Nanobody substitutions against MsrB

The target is peptide methionine sulfoxide reductase MsrB.

Target sequence: MKSKLSFSKTEEEWRAELTSEQYAILREHGTERPFSGALLYENREGEYCCGGCGAPLFPAATKFDAGCGWPSFYQAVPNAIRYLEDRSHGMVRTEIRCAQCDGHLGHVFNDGPMPTGQRYCVNSLSMTFIARDGTATKG

Starting nanobody binder, numbered sequentially along its chain: EVQLVESGGGLVQPGRSLTLSCAASGFLSDFDLVGWYRQAPGKQRELVAAILEGKTKYADSVKGRFTISRDNAKNSIYLQMNSLRPEDTALYYCAARGLYSMMLYWGQGTQVTVSS

Predicted starting complex, target first:
């Protein structure tokens, strides 16, 4: 089935609602400085949600320490992620975006741990963490 | 494309030292992060030590025993491993990452075995 984005905002609306740093990542496809993210060492139970639209993206149980400088997960919430080939800068990578709002999240690689072998490498600034008690922490 | 080649592994007794070397085919100055990872049998690969913009990071299990260093003239990084323990037994990989790409380049690994 051909998916349609179920969430739509203009870029003017995004710019007004996101911090400049969030906008640069989610809408302009930037990459945050490694080891800078507020959620890099977040270890509480909960869920990592899209910083733009709030959609659940990664369960905290799938987070692992990849040692690479960005929050990393071995598995996403089913159907939460849109995958695109990225051939920029002479590399072949797979870009990941929020399936709901099309926000840029980062990249996924096949050098991850069991059980999936995948490493979702995600900008902290693209996410909001929602703890089990409902407390939100921006990335 | 970057190629990384590790050397210096081997069989050593507990309490002894080894130095691992990693030679790069490209300039190490082109990378945001260079470092060492290891994978023990039946375990996940883990970061051991890294250099990011002149700052070093170590896994807690190796702090005070291992030292990472680099030599720009030789385009190499090193891992000095002192006071080796059986739990340090692993395949050790050199890794590098370019310019905010999130992509890691990996060497083939060098085996370190610590056994009496």
């Amino acid at each position: 089935m051909k998916s349609k984005l179920s969430f739509s905002k203009t870029e003017e609306e995004w710019r007004a609602e996101l911090t400049s740093e969030q906008y640069a990542i989610l809408r302009e496809h930037g990459t945050e400085r490694p080891f800078s993210g507020a959620l890099l060492y977040e270890n509480r139970e909960g869920e990592y949600c899209c910083g733009g639209c709030g959609a659940p993206l990664f369960p905290a149980a799938t987070k692992f320490d990849a040692g690479c400088g960005w929050p990393s997960f071995y598995q996403a919430v089913p159907n939460a992620i849109r995958y695109l080939e990225d051939r920029s800068h002479g590399m072949v990578r797979t870009e990941i975006r929020c399936a709901q709002c099309d926000g840029h999240l980062g990249h996924v690689f096949n050098d991850g741990p069991m059980p999936t072998g995948q490493r979702y490498c995600v900008n902290s600034l693209s996410m909001t963490f929602i703890a089990r008690d409902g407390t939100a922490t921006k990335g | 494309e970057v190629q990384l080649v590790e050397s210096g592994g081997g069989l050593v007794q507990p309490g002894r030292s080894l130095t691992l070397s990693c030679a790069a085919s490209g300039f190490l100055s082109d990378f945001d992060l260079v470092g060492w990872y290891r994978q023990a049998p039946g375990k996940q690969r883990e970061l051991v030590a890294a250099i990011l913009e002149g700052k070093t990071k170590y896994a807690d299990s190796v702090k005070g025993r291992f030292t990472i260093s680099r030599d720009n003239a030789k385009n190499s990084i090193y891992l000095q491993m002192n006071s080796l323990r059986p739990e340090d037994t692993a395949l050790y990989y050199c890794a590098a990452r370019g310019l905010y790409s999130m992509m890691l380049y990996w060497g083939q690994g060098t085996q370190v075995t610590v056994s009496s």

All structures and binding outcomes here are computed predictions, and none comes from an experiment.

Problem: The starting binder is the first template. Its CDR3 residue Tyr100 lies against target Thr31, Arg33 and Pro34. What does p.Tyr100Arg do?

Solution: It is predicted to impair binding severely, so the template stays. No reliable pose emerges. Arginine may lose the ring's packing while bringing a like charge near target Arg33.

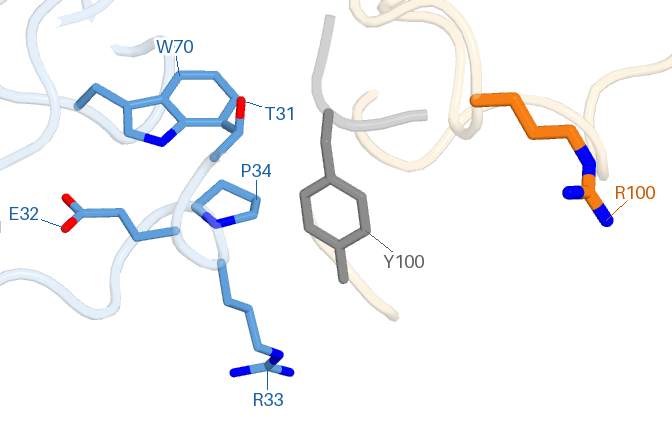
Close-up of p.Tyr100Arg, with the old side chain gray, the new one orange, and target Thr31 to Pro34 and Trp70 blue. Here and below, any dashes link polar atoms that lie close in one sampled model; some don't hold up in repeat predictions, and the text doesn't count them.

Problem: Binder Leu104, in CDR3, touches target Arg119. How does p.Leu104Phe fare?

Solution: The predicted loss is large, and leucine stays. The design cannot be placed with confidence, perhaps because the rigid ring lacks room.

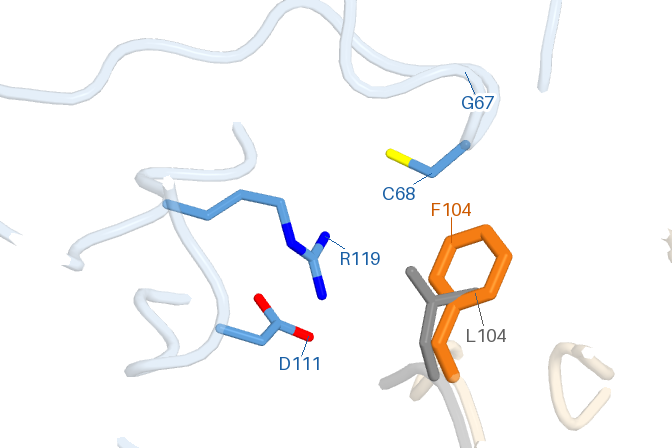
Substitution p.Leu104Phe with target Cys68, Asp111 and Arg119.

Problem: Binder Arg97, in CDR3, contacts target Pro34 and Trp70 and hydrogen-bonds to the target's Cys68 backbone. What follows from p.Arg97Phe?

Solution: A large predicted loss leaves the template unchanged. The pose is uncertain, but a bulky ring may fit poorly where a flexible chain lies.

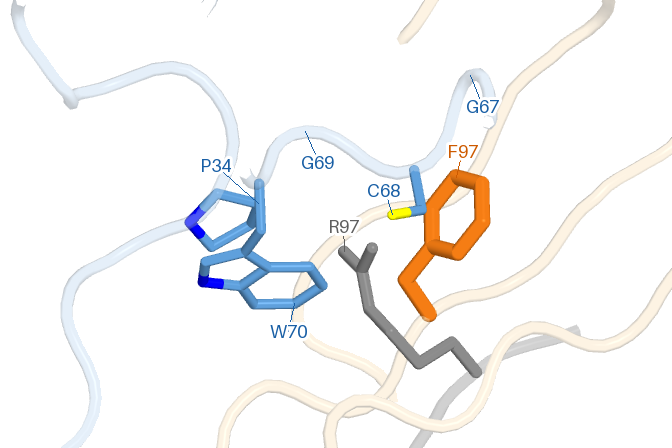
Substitution p.Arg97Phe with target Pro34, Cys68 and Trp70.

Problem: Binder Met102, in CDR3, sits among target Trp70, Gly106, Phe109 and Cys121, with a backbone hydrogen bond to target Arg119. What does p.Met102Leu change?

Solution: Predicted binding is about level, and methionine stays. The binder adopts a different pose, however, with leucine against target Cys49, Gly54, Thr128 and Ile130. The tie therefore does not show that leucine suits the original pocket.

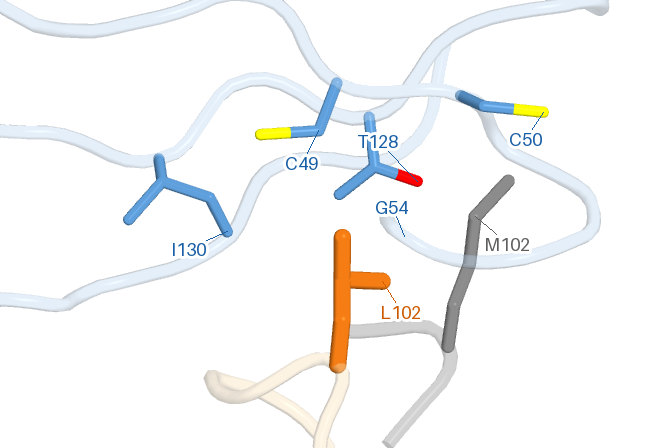
Substitution p.Met102Leu with target Cys49, Gly54, Thr128 and Ile130.

Problem: Binder Gly98, in CDR3, makes no consistent target contact. What is the effect of p.Gly98Lys?

Solution: It is predicted to improve binding greatly, and this design becomes the template. Lysine has no consistent partner either, and binder Leu33 loses contact with target Phe35. The contacts do not explain the gain, though replacing glycine might stiffen the loop.

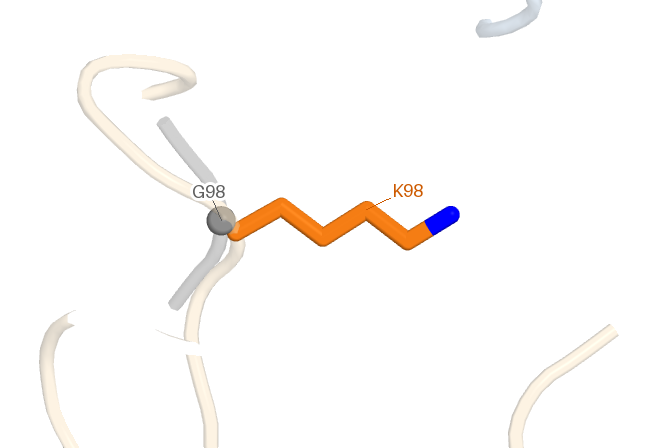
Substitution p.Gly98Lys, with no target residue near enough to draw.

Problem: In the binder's CDR2, Leu52 touches target Pro34 and Phe35, while Lys57 touches target Phe35 and hydrogen-bonds to target Tyr41. How do p.Leu52Val and p.Lys57Arg fare together?

Solution: They bring a predicted gain, and both enter the template. Each still meets target Phe35, but their other contacts are absent in this model. They may fit around that ring better, although neither can be credited alone.

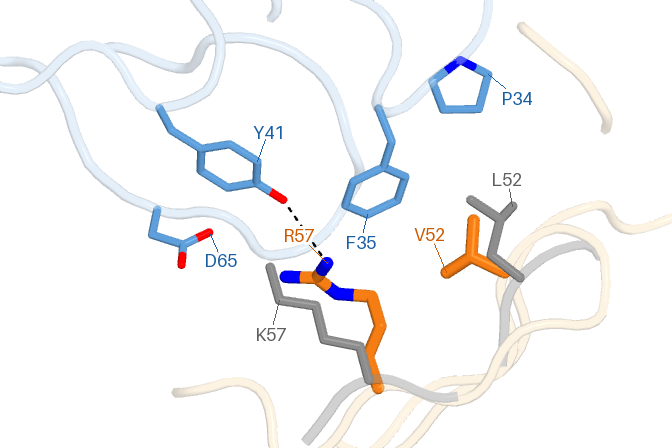
Substitutions p.Leu52Val and p.Lys57Arg with target Pro34, Phe35 and Tyr41.

Problem: Binder Ser101, in CDR3, touches target Met91 and hydrogen-bonds through its backbone to target Arg93. What comes of p.Ser101Glu?

Solution: Predicted binding hardly moves, so serine stays. Glutamate keeps both interactions, and nearby binder residues add contacts with target Glu32 and Pro34. The tolerance probably reflects a hydrogen bond that needs no particular side chain.

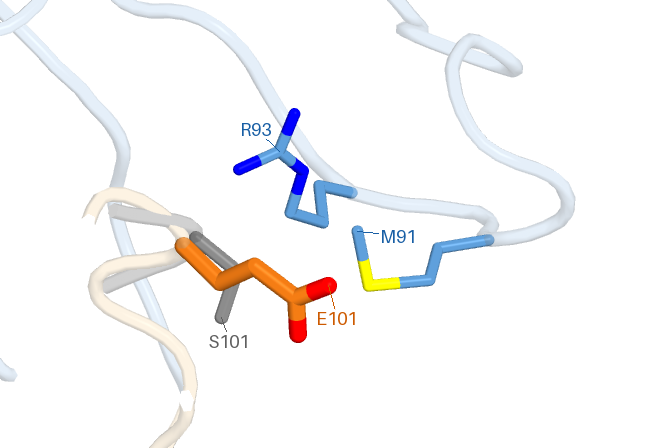
Substitution p.Ser101Glu with target Met91 and Arg93.

Problem: Binder Tyr100 rests on target Thr31, Arg33 and Pro34, and binder Met102 occupies the target's Trp70 pocket. What happens with p.Tyr100Trp plus p.Met102Glu?

Solution: The pair is predicted to impair binding and is dropped. Tryptophan loses target Thr31. Glutamate loses target Gly106 but forms a salt bridge with target Arg93 and a hydrogen bond to target His107. Burying a charge may cost more than these bonds repay, though either substitution could be responsible.

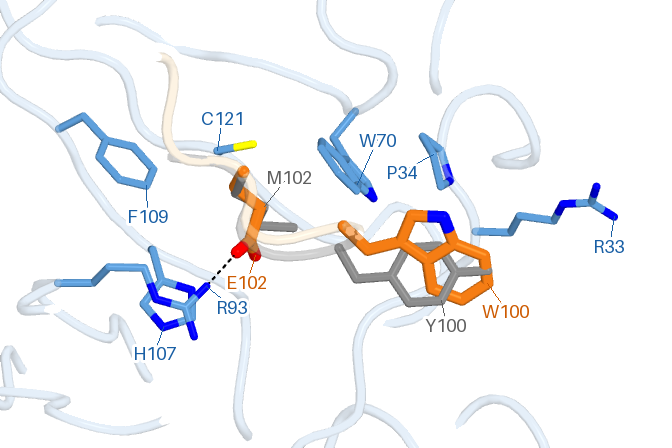
Substitutions p.Tyr100Trp and p.Met102Glu with target Pro34, Trp70, Arg93 and His107.

Problem: Binder Arg97 now touches target Trp70 and hydrogen-bonds to the target's Cys68 backbone. How does p.Arg97Met compare?

Solution: A predicted gain makes this the template. Methionine keeps the Trp70 contact without the hydrogen bond. Binder Tyr37 shifts its hydrogen bond from the backbone of target Ala66 to that of Gly67, and binder Leu99 reaches target Pro34. A flexible, uncharged chain plausibly suits this aromatic surface.

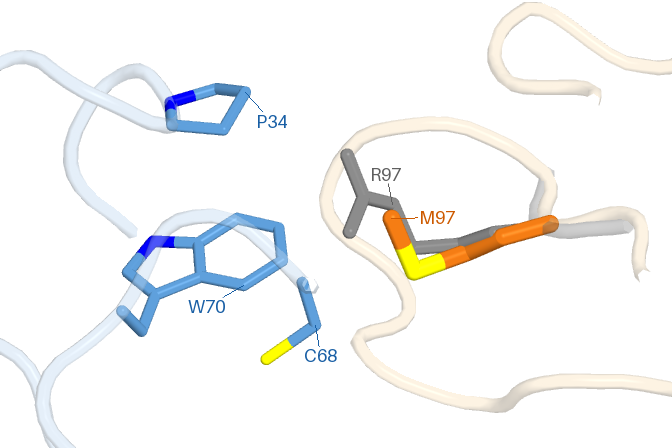
Substitution p.Arg97Met with target Pro34, Cys68 and Trp70.

Problem: Binder Met102 still contacts target Trp70, Gly106, Phe109 and Cys121. What does p.Met102Arg do?

Solution: The result is a large predicted loss, and methionine stays. Arginine remains in the pocket, losing target Gly106 but hydrogen-bonding to target Thr31, Asn123 and the Cys121 backbone. Those bonds probably cannot offset placing a charge in largely nonpolar surroundings.

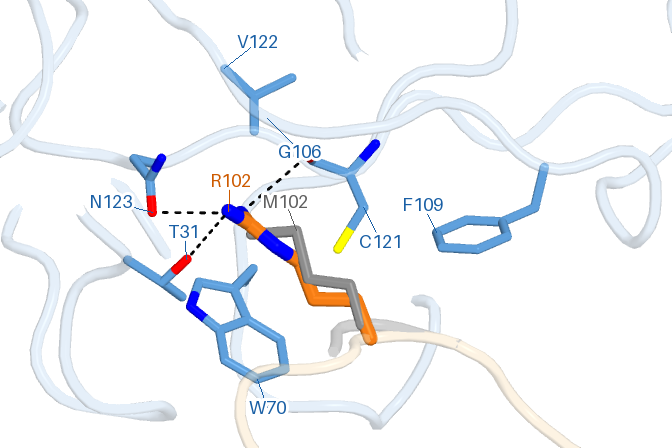
Substitution p.Met102Arg with target Thr31, Trp70, Cys121 and Asn123.

Problem: Binder Glu53, in CDR2, forms a salt bridge with target Arg33. What follows from p.Glu53Ser?

Solution: Predicted binding is essentially unchanged, and the template stands. Serine has no lasting target contact, which suggests the bridge adds little, perhaps because water competes for both charges.

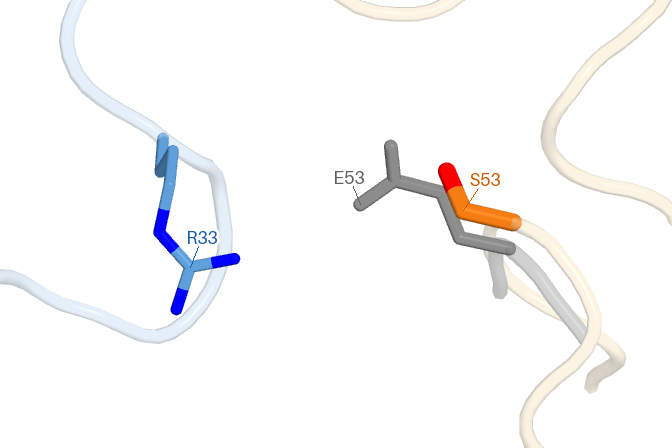
Substitution p.Glu53Ser with target Arg33.

Problem: Binder Tyr100 spans target Thr31 to Pro34, while binder Leu104 only grazes target Cys68, Asp111 and Arg119. How do p.Tyr100Glu and p.Leu104Glu fare?

Solution: Together they are predicted to impair binding sharply, and neither is kept. No dependable pose is found. Trading packing surfaces for two negative charges may be costly, but their effects cannot be separated.

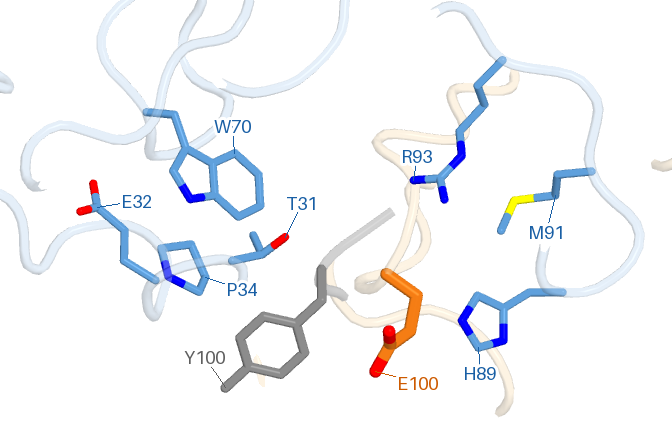
Substitution p.Tyr100Glu with target Thr31, Glu32 and Pro34.

Problem: Binder Ser101 retains its contact with target Met91 and its backbone bond to target Arg93. What about p.Ser101Thr?

Solution: The prediction is neutral, so serine remains. Threonine preserves both interactions, again suggesting that the backbone matters most here.

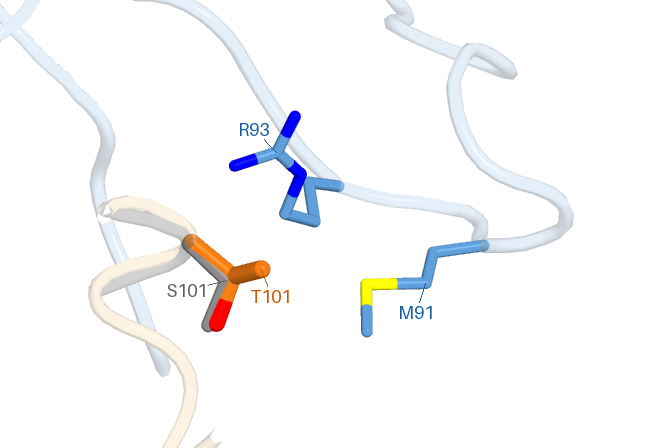
Substitution p.Ser101Thr with target Met91 and Arg93.

Problem: In the current template, binder Arg57 touches target Phe35 and hydrogen-bonds to target Tyr41, while binder Met97 meets target Trp70. What comes of p.Arg57Asn with p.Met97Gly?

Solution: A large predicted loss rules the pair out. Asparagine merely brushes target Phe35, and glycine has no regular partner. Shortening both chains likely removes more than new contacts elsewhere restore, though each one's share is unknown.

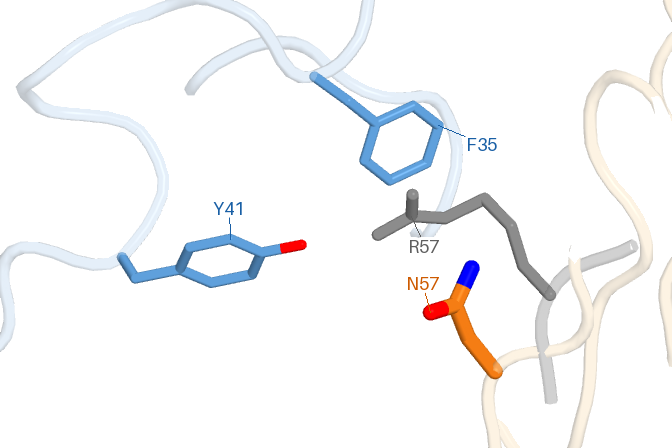
Substitution p.Arg57Asn with target Phe35 and Tyr41.

Problem: Binder Met102 reaches target Trp70, Gly106, Phe109 and Cys121. How does p.Met102Ala compare?

Solution: It is predicted to impair binding greatly, and methionine stays. Alanine keeps the backbone bond to target Arg119 and every partner except Gly106, but a methyl group probably leaves the pocket underfilled.

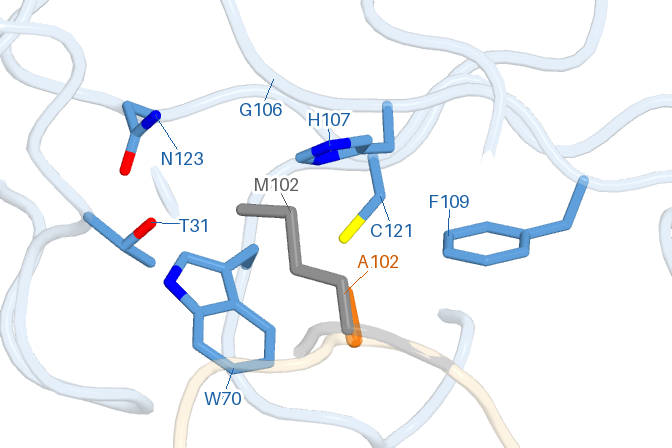
Substitution p.Met102Ala with target Trp70, Gly106, Phe109 and Cys121.

Problem: Binder Tyr100 covers the target loop from Thr31 to Pro34. What is the effect of p.Tyr100Ile?

Solution: There is a predicted loss, so tyrosine stays. Isoleucine leaves that loop for target His89 and a backbone bond to target Arg93, while binder Met102 loses target Gly106. A branched chain seems a poor replacement for the broad ring.

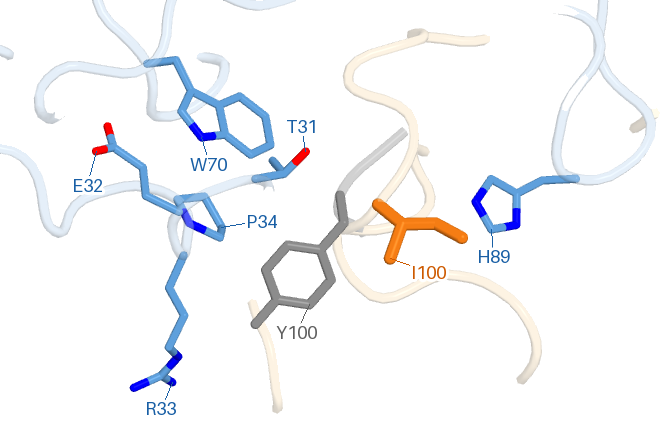
Substitution p.Tyr100Ile with target Thr31 to Pro34 and His89.

Problem: Binder Arg57 engages target Phe35 and Tyr41, and binder Leu99, in CDR3, touches target Pro34. What do p.Arg57Ser and p.Leu99Ile do?

Solution: The design shows a predicted loss and is set aside. Isoleucine keeps target Pro34, whereas serine holds neither of arginine's partners. Those missing contacts are the likelier cause, though neither substitution is tested alone.

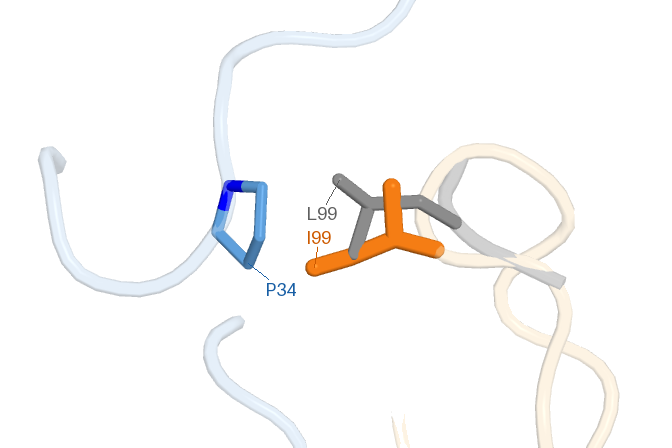
Substitution p.Leu99Ile with target Pro34.

The best design carries p.Leu52Val, p.Lys57Arg, p.Arg97Met and p.Gly98Lys, with a large predicted gain over the start and a confidently modelled interface.

Final sequence: EVQLVESGGGLVQPGRSLTLSCAASGFLSDFDLVGWYRQAPGKQRELVAAIVEGKTRYADSVKGRFTISRDNAKNSIYLQMNSLRPEDTALYYCAAMKLYSMMLYWGQGTQVTVSS

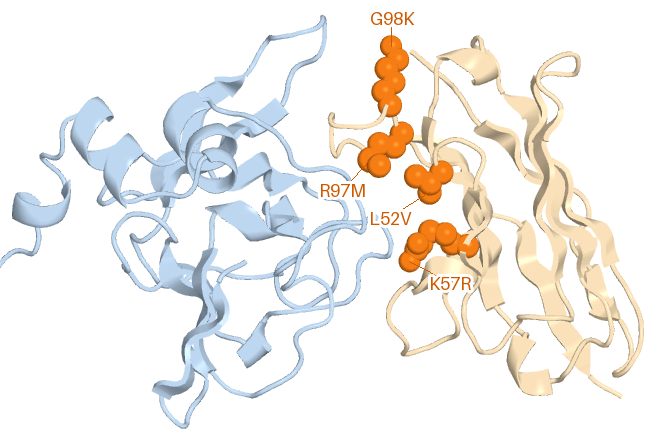
The final complex, with the target pale blue, the binder pale orange and side chains that differ from the start as orange spheres.

The predictions favor a binder whose CDR3 supplies well-fitted packing: tyrosine at 100 across target Thr31 to Pro34, methionine at 102 among target Trp70, Gly106, Phe109 and Cys121, and methionine at 97 against target Trp70. They also prefer lysine to glycine at 98, without any steady contact, and the pairing of Val52 and Arg57 in CDR2 around target Phe35. Binder Met103 and framework residues Tyr37, Gln44, Leu47 and Trp106 add modelled contacts whose importance is untested.

Binder position 101 tolerates glutamate or threonine, and 53 tolerates serine. The predictions disfavor arginine or isoleucine at 100, arginine or alanine at 102, and phenylalanine at 97 or 104. Paired substitutions also caution, less directly, against glutamate at 100, 102 or 104 and short chains at 57 or 97.